Mutations of a nanobody against the Synchytrium transcription factor Pcc1

The surface of Pcc1 covered by the nanobody consisted of an exposed β-strand, the loop following it and a largely hydrophobic helical face alongside.

Target sequence: MTSNASLPYKAELHIPFPTSRQAHIARTVLQVDKDPRPSESNKELAVLDGNVLHVIYRANSLKLARAAVNGFMDHVILVIQTLESFDDEAAI

Starting nanobody: QVQLQESGGGLVQAGGSLRLSCAASGGPNFIAALAWFRQAPGKAREFAAGIIVRSGDTDYEDSVKGRFTISRDNAKNTMYLQMNSLKPEDTAVYYCAASLFYMEVNNEPIVKYQYWGKGTQVTVSS

The two are predicted to dock like this:
């Protein structure tokens, strides 16, 4: 675990889902990406109250924090759109 | 999937007012942020006004501050842009945009919009 002092720049995403089930599926899918340079950045994912996926990136530079979040954002969009297409039958 | 439909555009004299509406429908997903963008002839599309759904925080491009007001209905199905003291430079196609998530980098908000309306024309004559 890397302390905040060694990775001082933080980026946060709050991603609401219609159900807790979708939030947990999204967390599982998005968590498989490994940090390529863990001494320079990491991410933490958790599902919080109200079916919100909370993502925290920490990095040793602002440039890296922005780059990591921008790349992750494209994956989040894909996951959300996929869940809209395939999971509506299970929602009953 | 979220669908956005603008209305309320038209022709108005300089100094006049218009109120744009953006109706959201279709998607099961929570909307985290909403905005109005505009594109004047021959120019890039630019941010005009935005609102973060969770906090209610608003933001405005400098050229429209004090003249434009973004708001949202309590039923949360419709966003509005009240445009007062209109100038010929406000002539543009106005687009409603929505984002599924909201982010901050080092406490600075960043929003990327995934859903866009077709736009509504606003023409301000002198």
């Amino acid at each position: 675990m890397t302390s905040n002092a060694s990775l001082p720049y933080k980026a946060e995403l709050h991603i609401p889902f219609p159900t807790s089930r979708q939030a947990h599926i999204a967390r599982t899918v998005l968590q498989v990406d490994k940090d390529p340079r863990p001494s320079e950045s990491n991410k933490e994912l958790a599902v919080l109250d109200g079916n919100v996926l909370h993502v925290i990136y920490r990095a040793n530079s602002l440039k890296l924090a922005r780059a990591a979040v921008n790349g992750f954002m494209d994956h989040v969009i894909l996951v959300i759109q996929t869940l809209e297409s395939f999971d509506d039958e299970a929602a009953i | 999937q979220v669908q956005l439909q603008e209305s309320g555009g038209g022709l108005v004299q300089a100094g006049g007012s218009l109120r744009l509406s953006c109706a959201a429908s279709g998607g099961p997903n929570f909307i985290a942020a909403l905005a109005w963008f505009r594109q004047a002839p021959g120019k890039a599309r630019e941010f005009a006004a935005g609102i973060i759904v969770r906090s209610g925080d608003t933001d405005y491009e400098d050229s429209v501050k004090g003249r434009f007001t973004i708001s949202r209905d309590n039923a949360k199905n419709t966003m509005y842009l009240q445009m007062n003291s209109l100038k010929p430079e406000d002539t543009a196609v106005y687009y409603c945009a929505a984002s599924l998530f909201y982010m901050e980098v080092n406490n600075e908000p960043i929003v990327k919009y995934q859903y866009w309306g077709k736009g509504t024309q606003v023409t301000v004559s002198s």

All structures and binding outcomes described here were computed, and no affinity measurement supports them. Residues are numbered sequentially along each chain, without an antibody numbering scheme.

Initially, the binder's CDR3 lay along the strand, with Tyr102, Glu104 and Asn106 forming backbone hydrogen bonds to target His14, Glu12 and Lys10. Binder Phe101 sat between strand and helix, against target Leu13, Ile15, Met73, Val76 and Ile77, while CDR1 reached target Pro16 and Glu84. Each design was made from, and compared with, the best so far, termed the template.

Our model suggested that E104T+N106G did not affect recognition of the target. Both CDR3 positions kept their hydrogen bonds to the target strand, as would be expected of bonds made by the backbone. Binder Asn29 lost its hydrogen bond to target Glu84 without evident cost. The starting sequence remained the template.

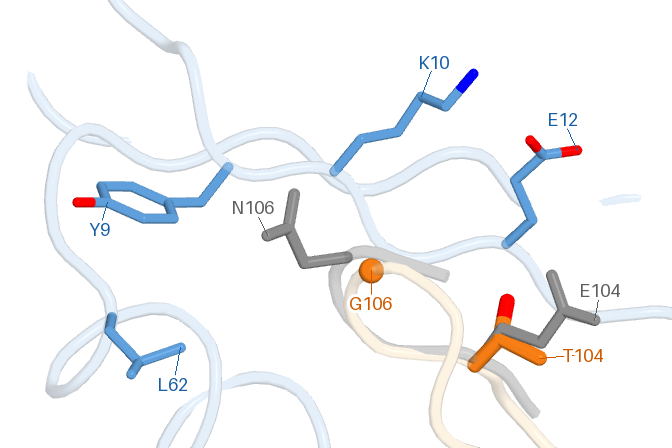
E104T+N106G beside target Tyr9, Lys10, Glu12 and Leu62, with old side chains in gray, new ones in orange and target residues in blue. These views use one predicted model apiece and draw its polar contacts as dashes; only those that persist from model to model count as bonds in the text.

With Y102L+Q114V, also in CDR3, predicted binding stayed level. Leu102 only grazed the strand and lacked the backbone bond to target His14, whereas Val114 rested on target Ile77 as glutamine had. The bond from binder Asn29 again disappeared. Neither mutation was kept.

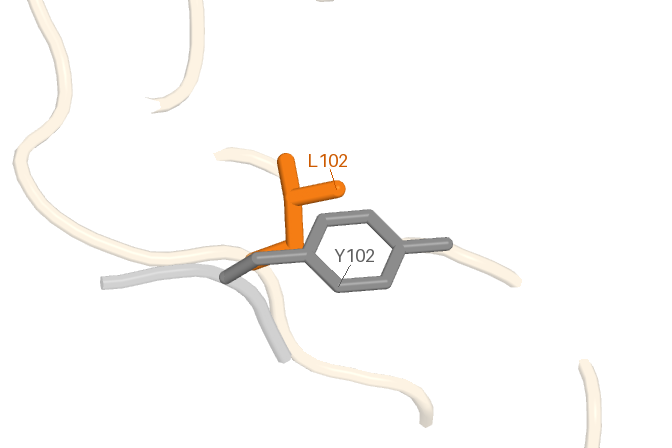
Y102L, with no target residue near enough to be drawn.

The N29R+E104Y variant was predicted to bind far more tightly than the template. In CDR1, Arg29 gave up the asparagine's hydrogen bond to target Glu84 and only brushed that residue and Pro18. Tyr104 kept its backbone bond and added packing against target Glu12 and His14, while Arg54 in CDR2 gained a hydrogen bond to His14. An aromatic ring covering the strand, in place of an acid beside the acidic Glu12, was a plausible advantage, although the pairing obscured each mutation's share. This design became the template.

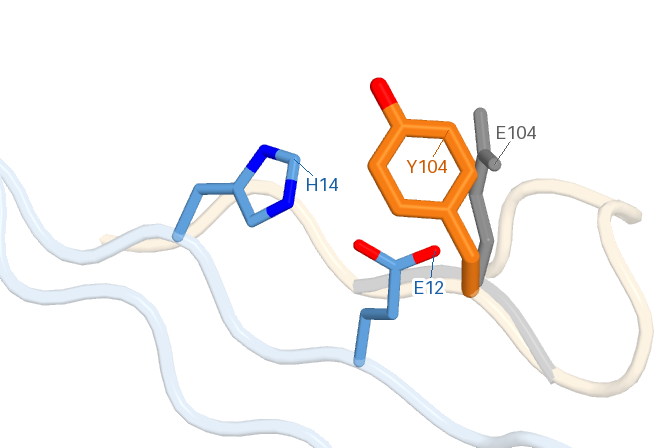
E104Y beside target Glu12 and His14.

The modeled complex suggested that F30Y+V111S loosened binding. In CDR1, Tyr30 extended the phenylalanine's contact with target Pro16 to Phe17 and Pro18, and position 111 in CDR3 had no stable contact before or after. Binder Arg54 lost its bond to target His14, but the contacts did not clearly explain the decline. The pair was discarded.

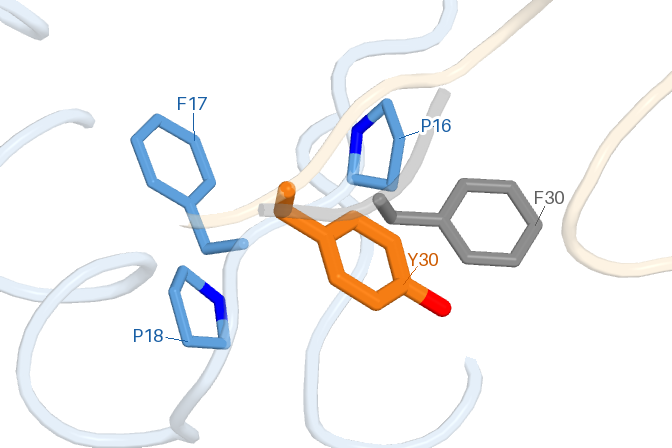
F30Y beside target Pro16, Phe17 and Pro18.

According to the model, M103G enhanced recognition. This CDR3 methionine had packed against target Leu13 and Val69, whereas glycine scarcely touched the strand. Elsewhere, binder Phe101 reached target Ile80, Ala32 met Pro16 and Arg29 bonded to Gln22, although binder Arg54 and Lys112 lost hydrogen bonds. Removing the side chain may have let the loops settle differently against the target. Gly103 joined the template.

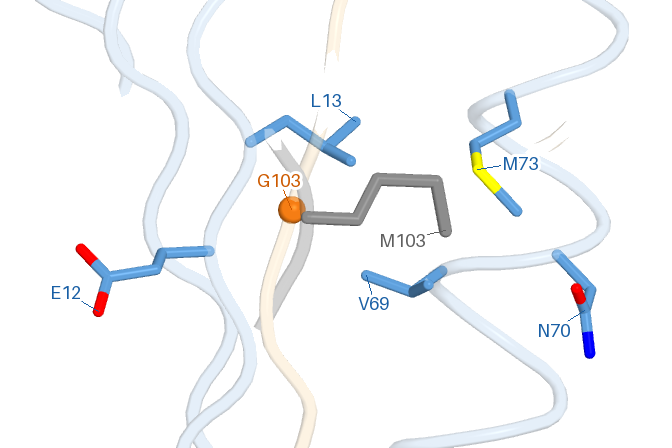
M103G beside target Glu12, Leu13, Val69, Asn70 and Met73.

For R29H+Y104H, computed binding went down. Arg29 had by then formed a salt bridge with target Glu84 as well as the bond to Gln22, and the shorter, mostly neutral histidine merely rested on target Pro18. His104 retained the backbone bond but lost the tyrosine's packing on the strand. Either loss could have been responsible, and the template was unchanged.

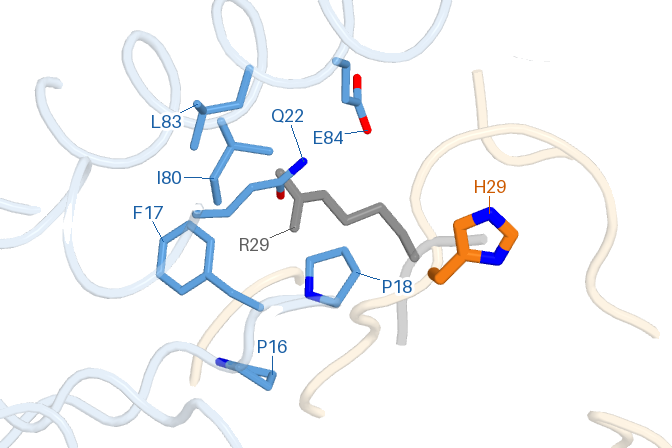
R29H beside target Pro16, Phe17, Pro18, Gln22, Ile80, Leu83 and Glu84.

The F101W+Y102T variant was expected to bind much less tightly. Trp101 lacked the phenylalanine's contacts with target Val76 and Ile80, Thr102 kept its backbone bond but no longer packed on target His14, and the whole binder shifted. The larger indole may have fitted poorly between strand and helix, though it was not tested alone. Both mutations were dropped.

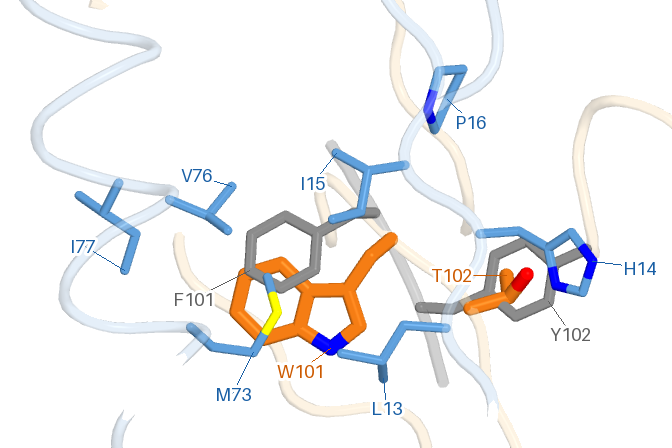
F101W+Y102T beside target Leu13, His14, Ile15, Pro16, Met73, Val76 and Ile77.

In the modeled complex, L100Y weakened binding. Like leucine, the tyrosine at this CDR3 position packed against target Ile80, and it added a hydrogen bond to Glu84. The contacts therefore did not account for the result, although a compact aliphatic group may simply have suited the helix better. Leu100 was retained.

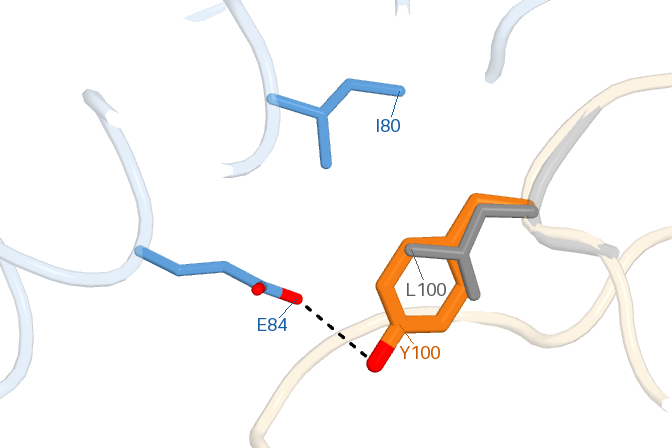
L100Y beside target Ile80 and Glu84.

Our model indicated that R54F+Y115N hindered recognition. Binder Arg54 had lightly touched target Val52, and Tyr115 in CDR3 had grazed target Glu84; neither replacement made a lasting contact. Binder Arg29 also lost its bond to target Gln22. Such marginal contacts could not assign the effect to either position, and the pair was not adopted.

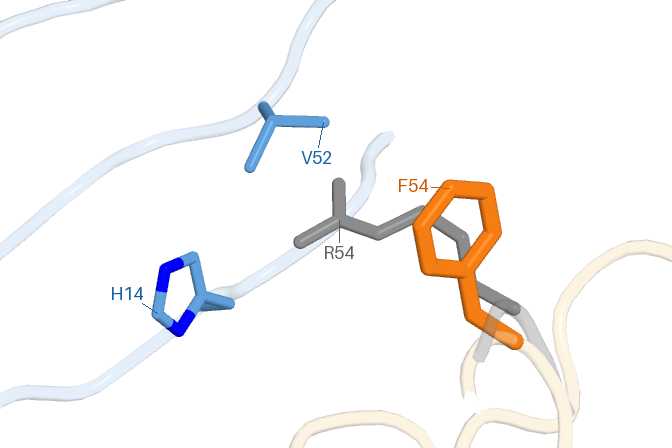
R54F beside target His14 and Val52.

With V105S+Q114N, predicted binding fell sharply. Binder Val105 had packed against target Arg66 and Val69, whereas serine contacted only Ala11 on the strand. The shorter Asn114 largely withdrew from target Ile77. Both mutations thus removed packing from the helix, which a new salt bridge between binder Arg54 and target Asp49 apparently could not offset. The template stood.

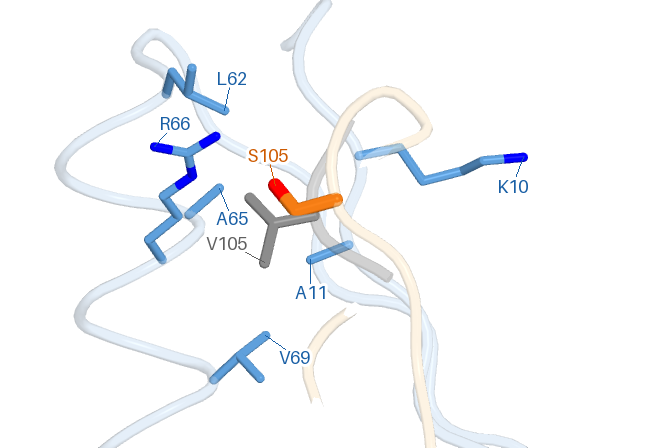
V105S beside target Lys10, Ala11, Leu62, Ala65, Arg66 and Val69.

The Y104T variant was computed to bind less tightly than the template. Threonine preserved the backbone bond but lost the packing on target Glu12 and His14. This single mutation isolated a contribution from the tyrosine and agreed with the earlier designs containing threonine or histidine here, suggesting that a large ring added something beyond strand pairing. Tyr104 was kept.

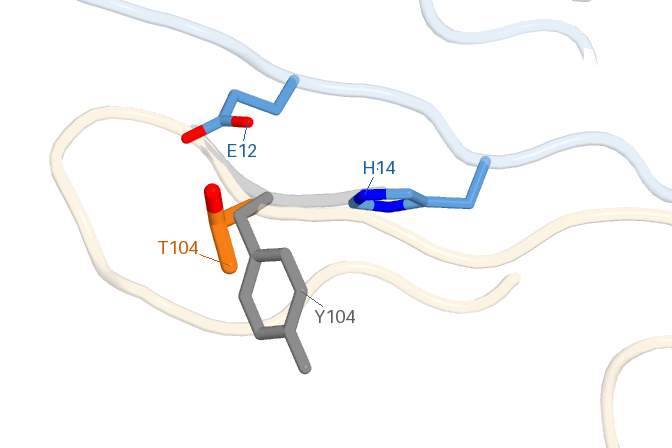
Y104T beside target Glu12 and His14.

The modeled complex suggested that L100Y+V105P greatly loosened binding. Tyr100 spread over target Ile77, Ile80 and Gln81, but Pro105 lost the valine's contacts and the binder moved. Neighboring Asn106 also lost its backbone bond to target Lys10. Proline lacks an amide hydrogen and restricts the backbone, so it probably disturbed strand pairing, adding to the cost of L100Y. Neither was carried forward.

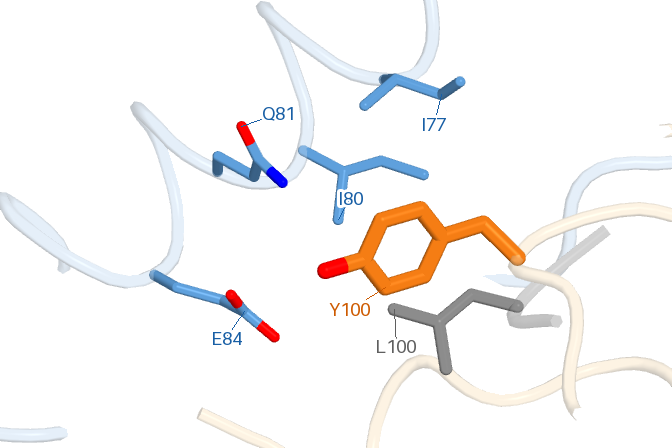
L100Y beside target Ile77, Ile80, Gln81 and Glu84.

The model suggested that F30Y+Y102E improved recognition. Phe30 had only skimmed target Pro16, whereas Tyr30 packed against Phe17, Pro18, Ile80 and Glu84 and bonded to Gln22, which binder Arg29 released. Glu102 kept both the backbone bond and the packing at target His14, against which binder Arg54 now also packed. F30Y had earlier appeared in a design predicted to be weaker, so its partner mutation or the intervening Gly103 may have mattered. The pair entered the template.

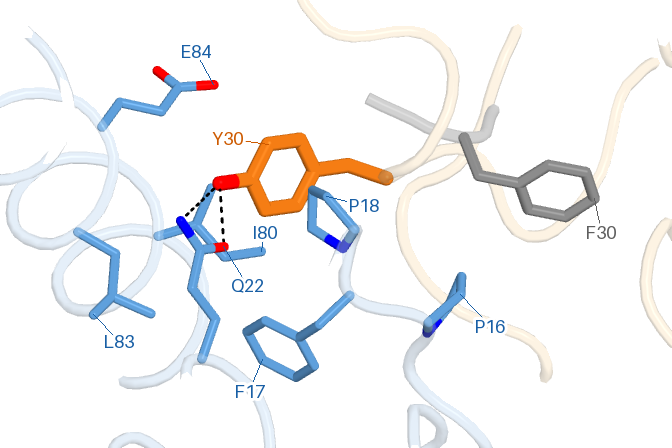
F30Y beside target Pro16, Phe17, Pro18, Gln22, Ile80, Leu83 and Glu84.

For G26K+K112I, predicted binding declined. Lys26 in CDR1 made no persistent contact, and Ile112 in CDR3 touched the helix as lightly as lysine had. Binder Phe101 gained target Val69 but lost Ile15 and Val76, and Arg54 stopped packing on target His14, pointing to an indirect effect on the loops. The template was retained.

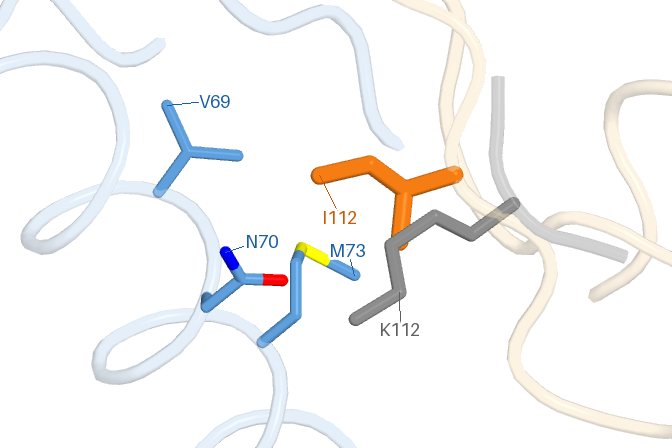
K112I beside target Val69, Asn70 and Met73.

The Y104T+V105S variant was predicted to bind far less tightly. The backbone bond at position 104 survived, but Ser105 lost the valine's packing on target Arg66, and binder Ile110 left target Val69. The drop exceeded that of Y104T alone on the previous template, consistent with a need for nonpolar packing at position 105. Both mutations were rejected.

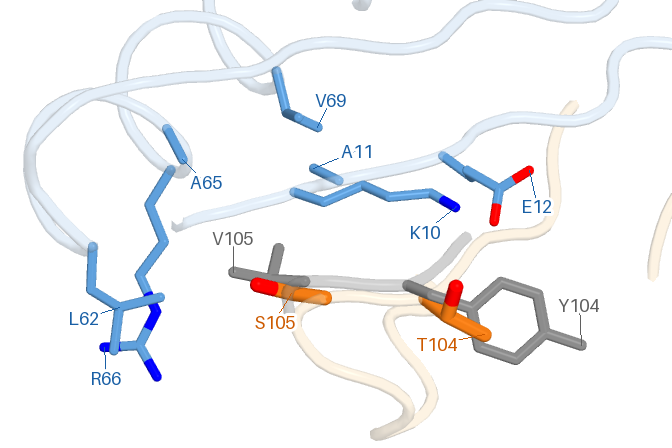
Y104T+V105S beside target Lys10, Ala11, Glu12, Leu62, Ala65, Arg66 and Val69.

In the modeled complex, R54K loosened binding substantially. Arginine had both packed against and hydrogen-bonded to target His14, whereas lysine made no stable contact, and binder Glu102 also lost its packing there. Since the charge was conserved, the flat guanidinium group and its multiple hydrogen-bond donors were the likely requirement. Arg54 was kept.

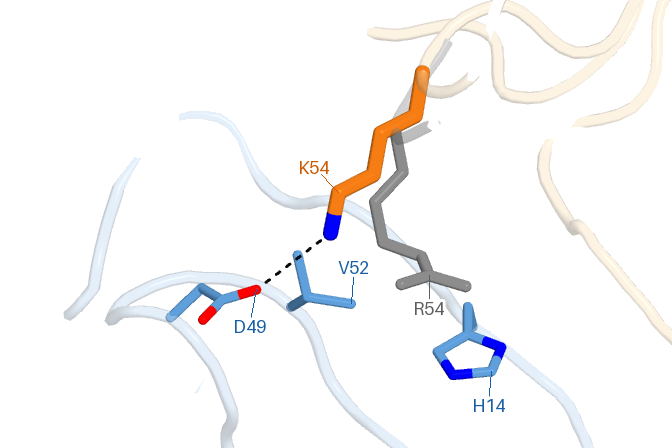
R54K beside target His14, Asp49 and Val52.

Our model suggested that Y30K left recognition essentially unchanged. Lysine lay along target Pro16, Phe17 and Pro18 without bonding to Gln22, while binder Arg29 took over the packing on target Ile80 and Glu84. CDR1 thus appeared able to cover this patch in more than one way. Tyr30 remained in the template.

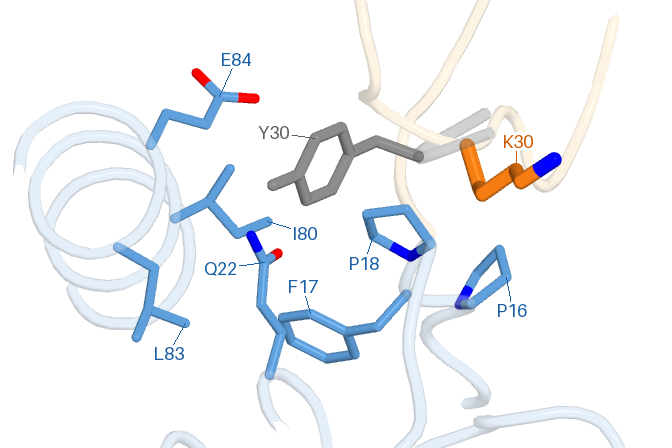
Y30K beside target Pro16, Phe17, Pro18, Gln22, Ile80, Leu83 and Glu84.

The best design overall carried N29R+F30Y+Y102E+M103G+E104Y. It was predicted to bind far better than the starting nanobody, and its interface was modeled with confidence.

Final sequence: QVQLQESGGGLVQAGGSLRLSCAASGGPRYIAALAWFRQAPGKAREFAAGIIVRSGDTDYEDSVKGRFTISRDNAKNTMYLQMNSLKPEDTAVYYCAASLFEGYVNNEPIVKYQYWGKGTQVTVSS

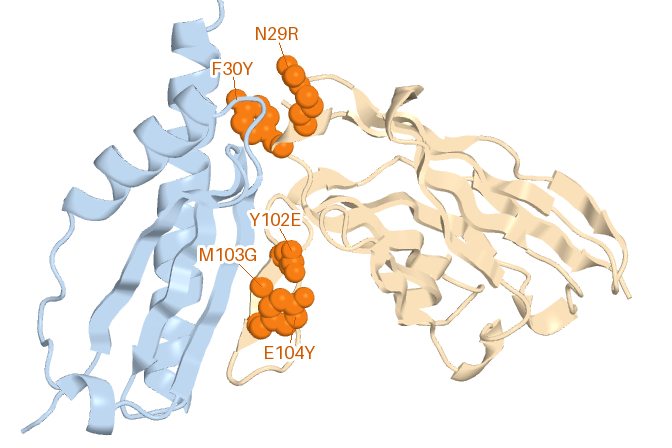
The final complex, with the target in pale blue, the binder in pale orange and side chains differing from the start as orange spheres.

Taken together, the predictions favored a CDR3 that paired with target Lys10, Glu12 and His14 through the backbone at binder positions 106, 104 and 102. Along this segment they favored phenylalanine at 101 in the hydrophobic groove, glycine over methionine at 103, tyrosine at 104 and valine at 105 against target Arg66, with glutamate accommodated at 102. Beyond it, they favored arginine at 54 against target His14 and a CDR1 covering the loop around target Pro18, where arginine at 29 worked alongside either tyrosine or lysine at 30. They disfavored tyrosine at 100, threonine at 104 and lysine at 54 and, on the evidence of paired mutations only, tryptophan at 101 and serine or proline at 105.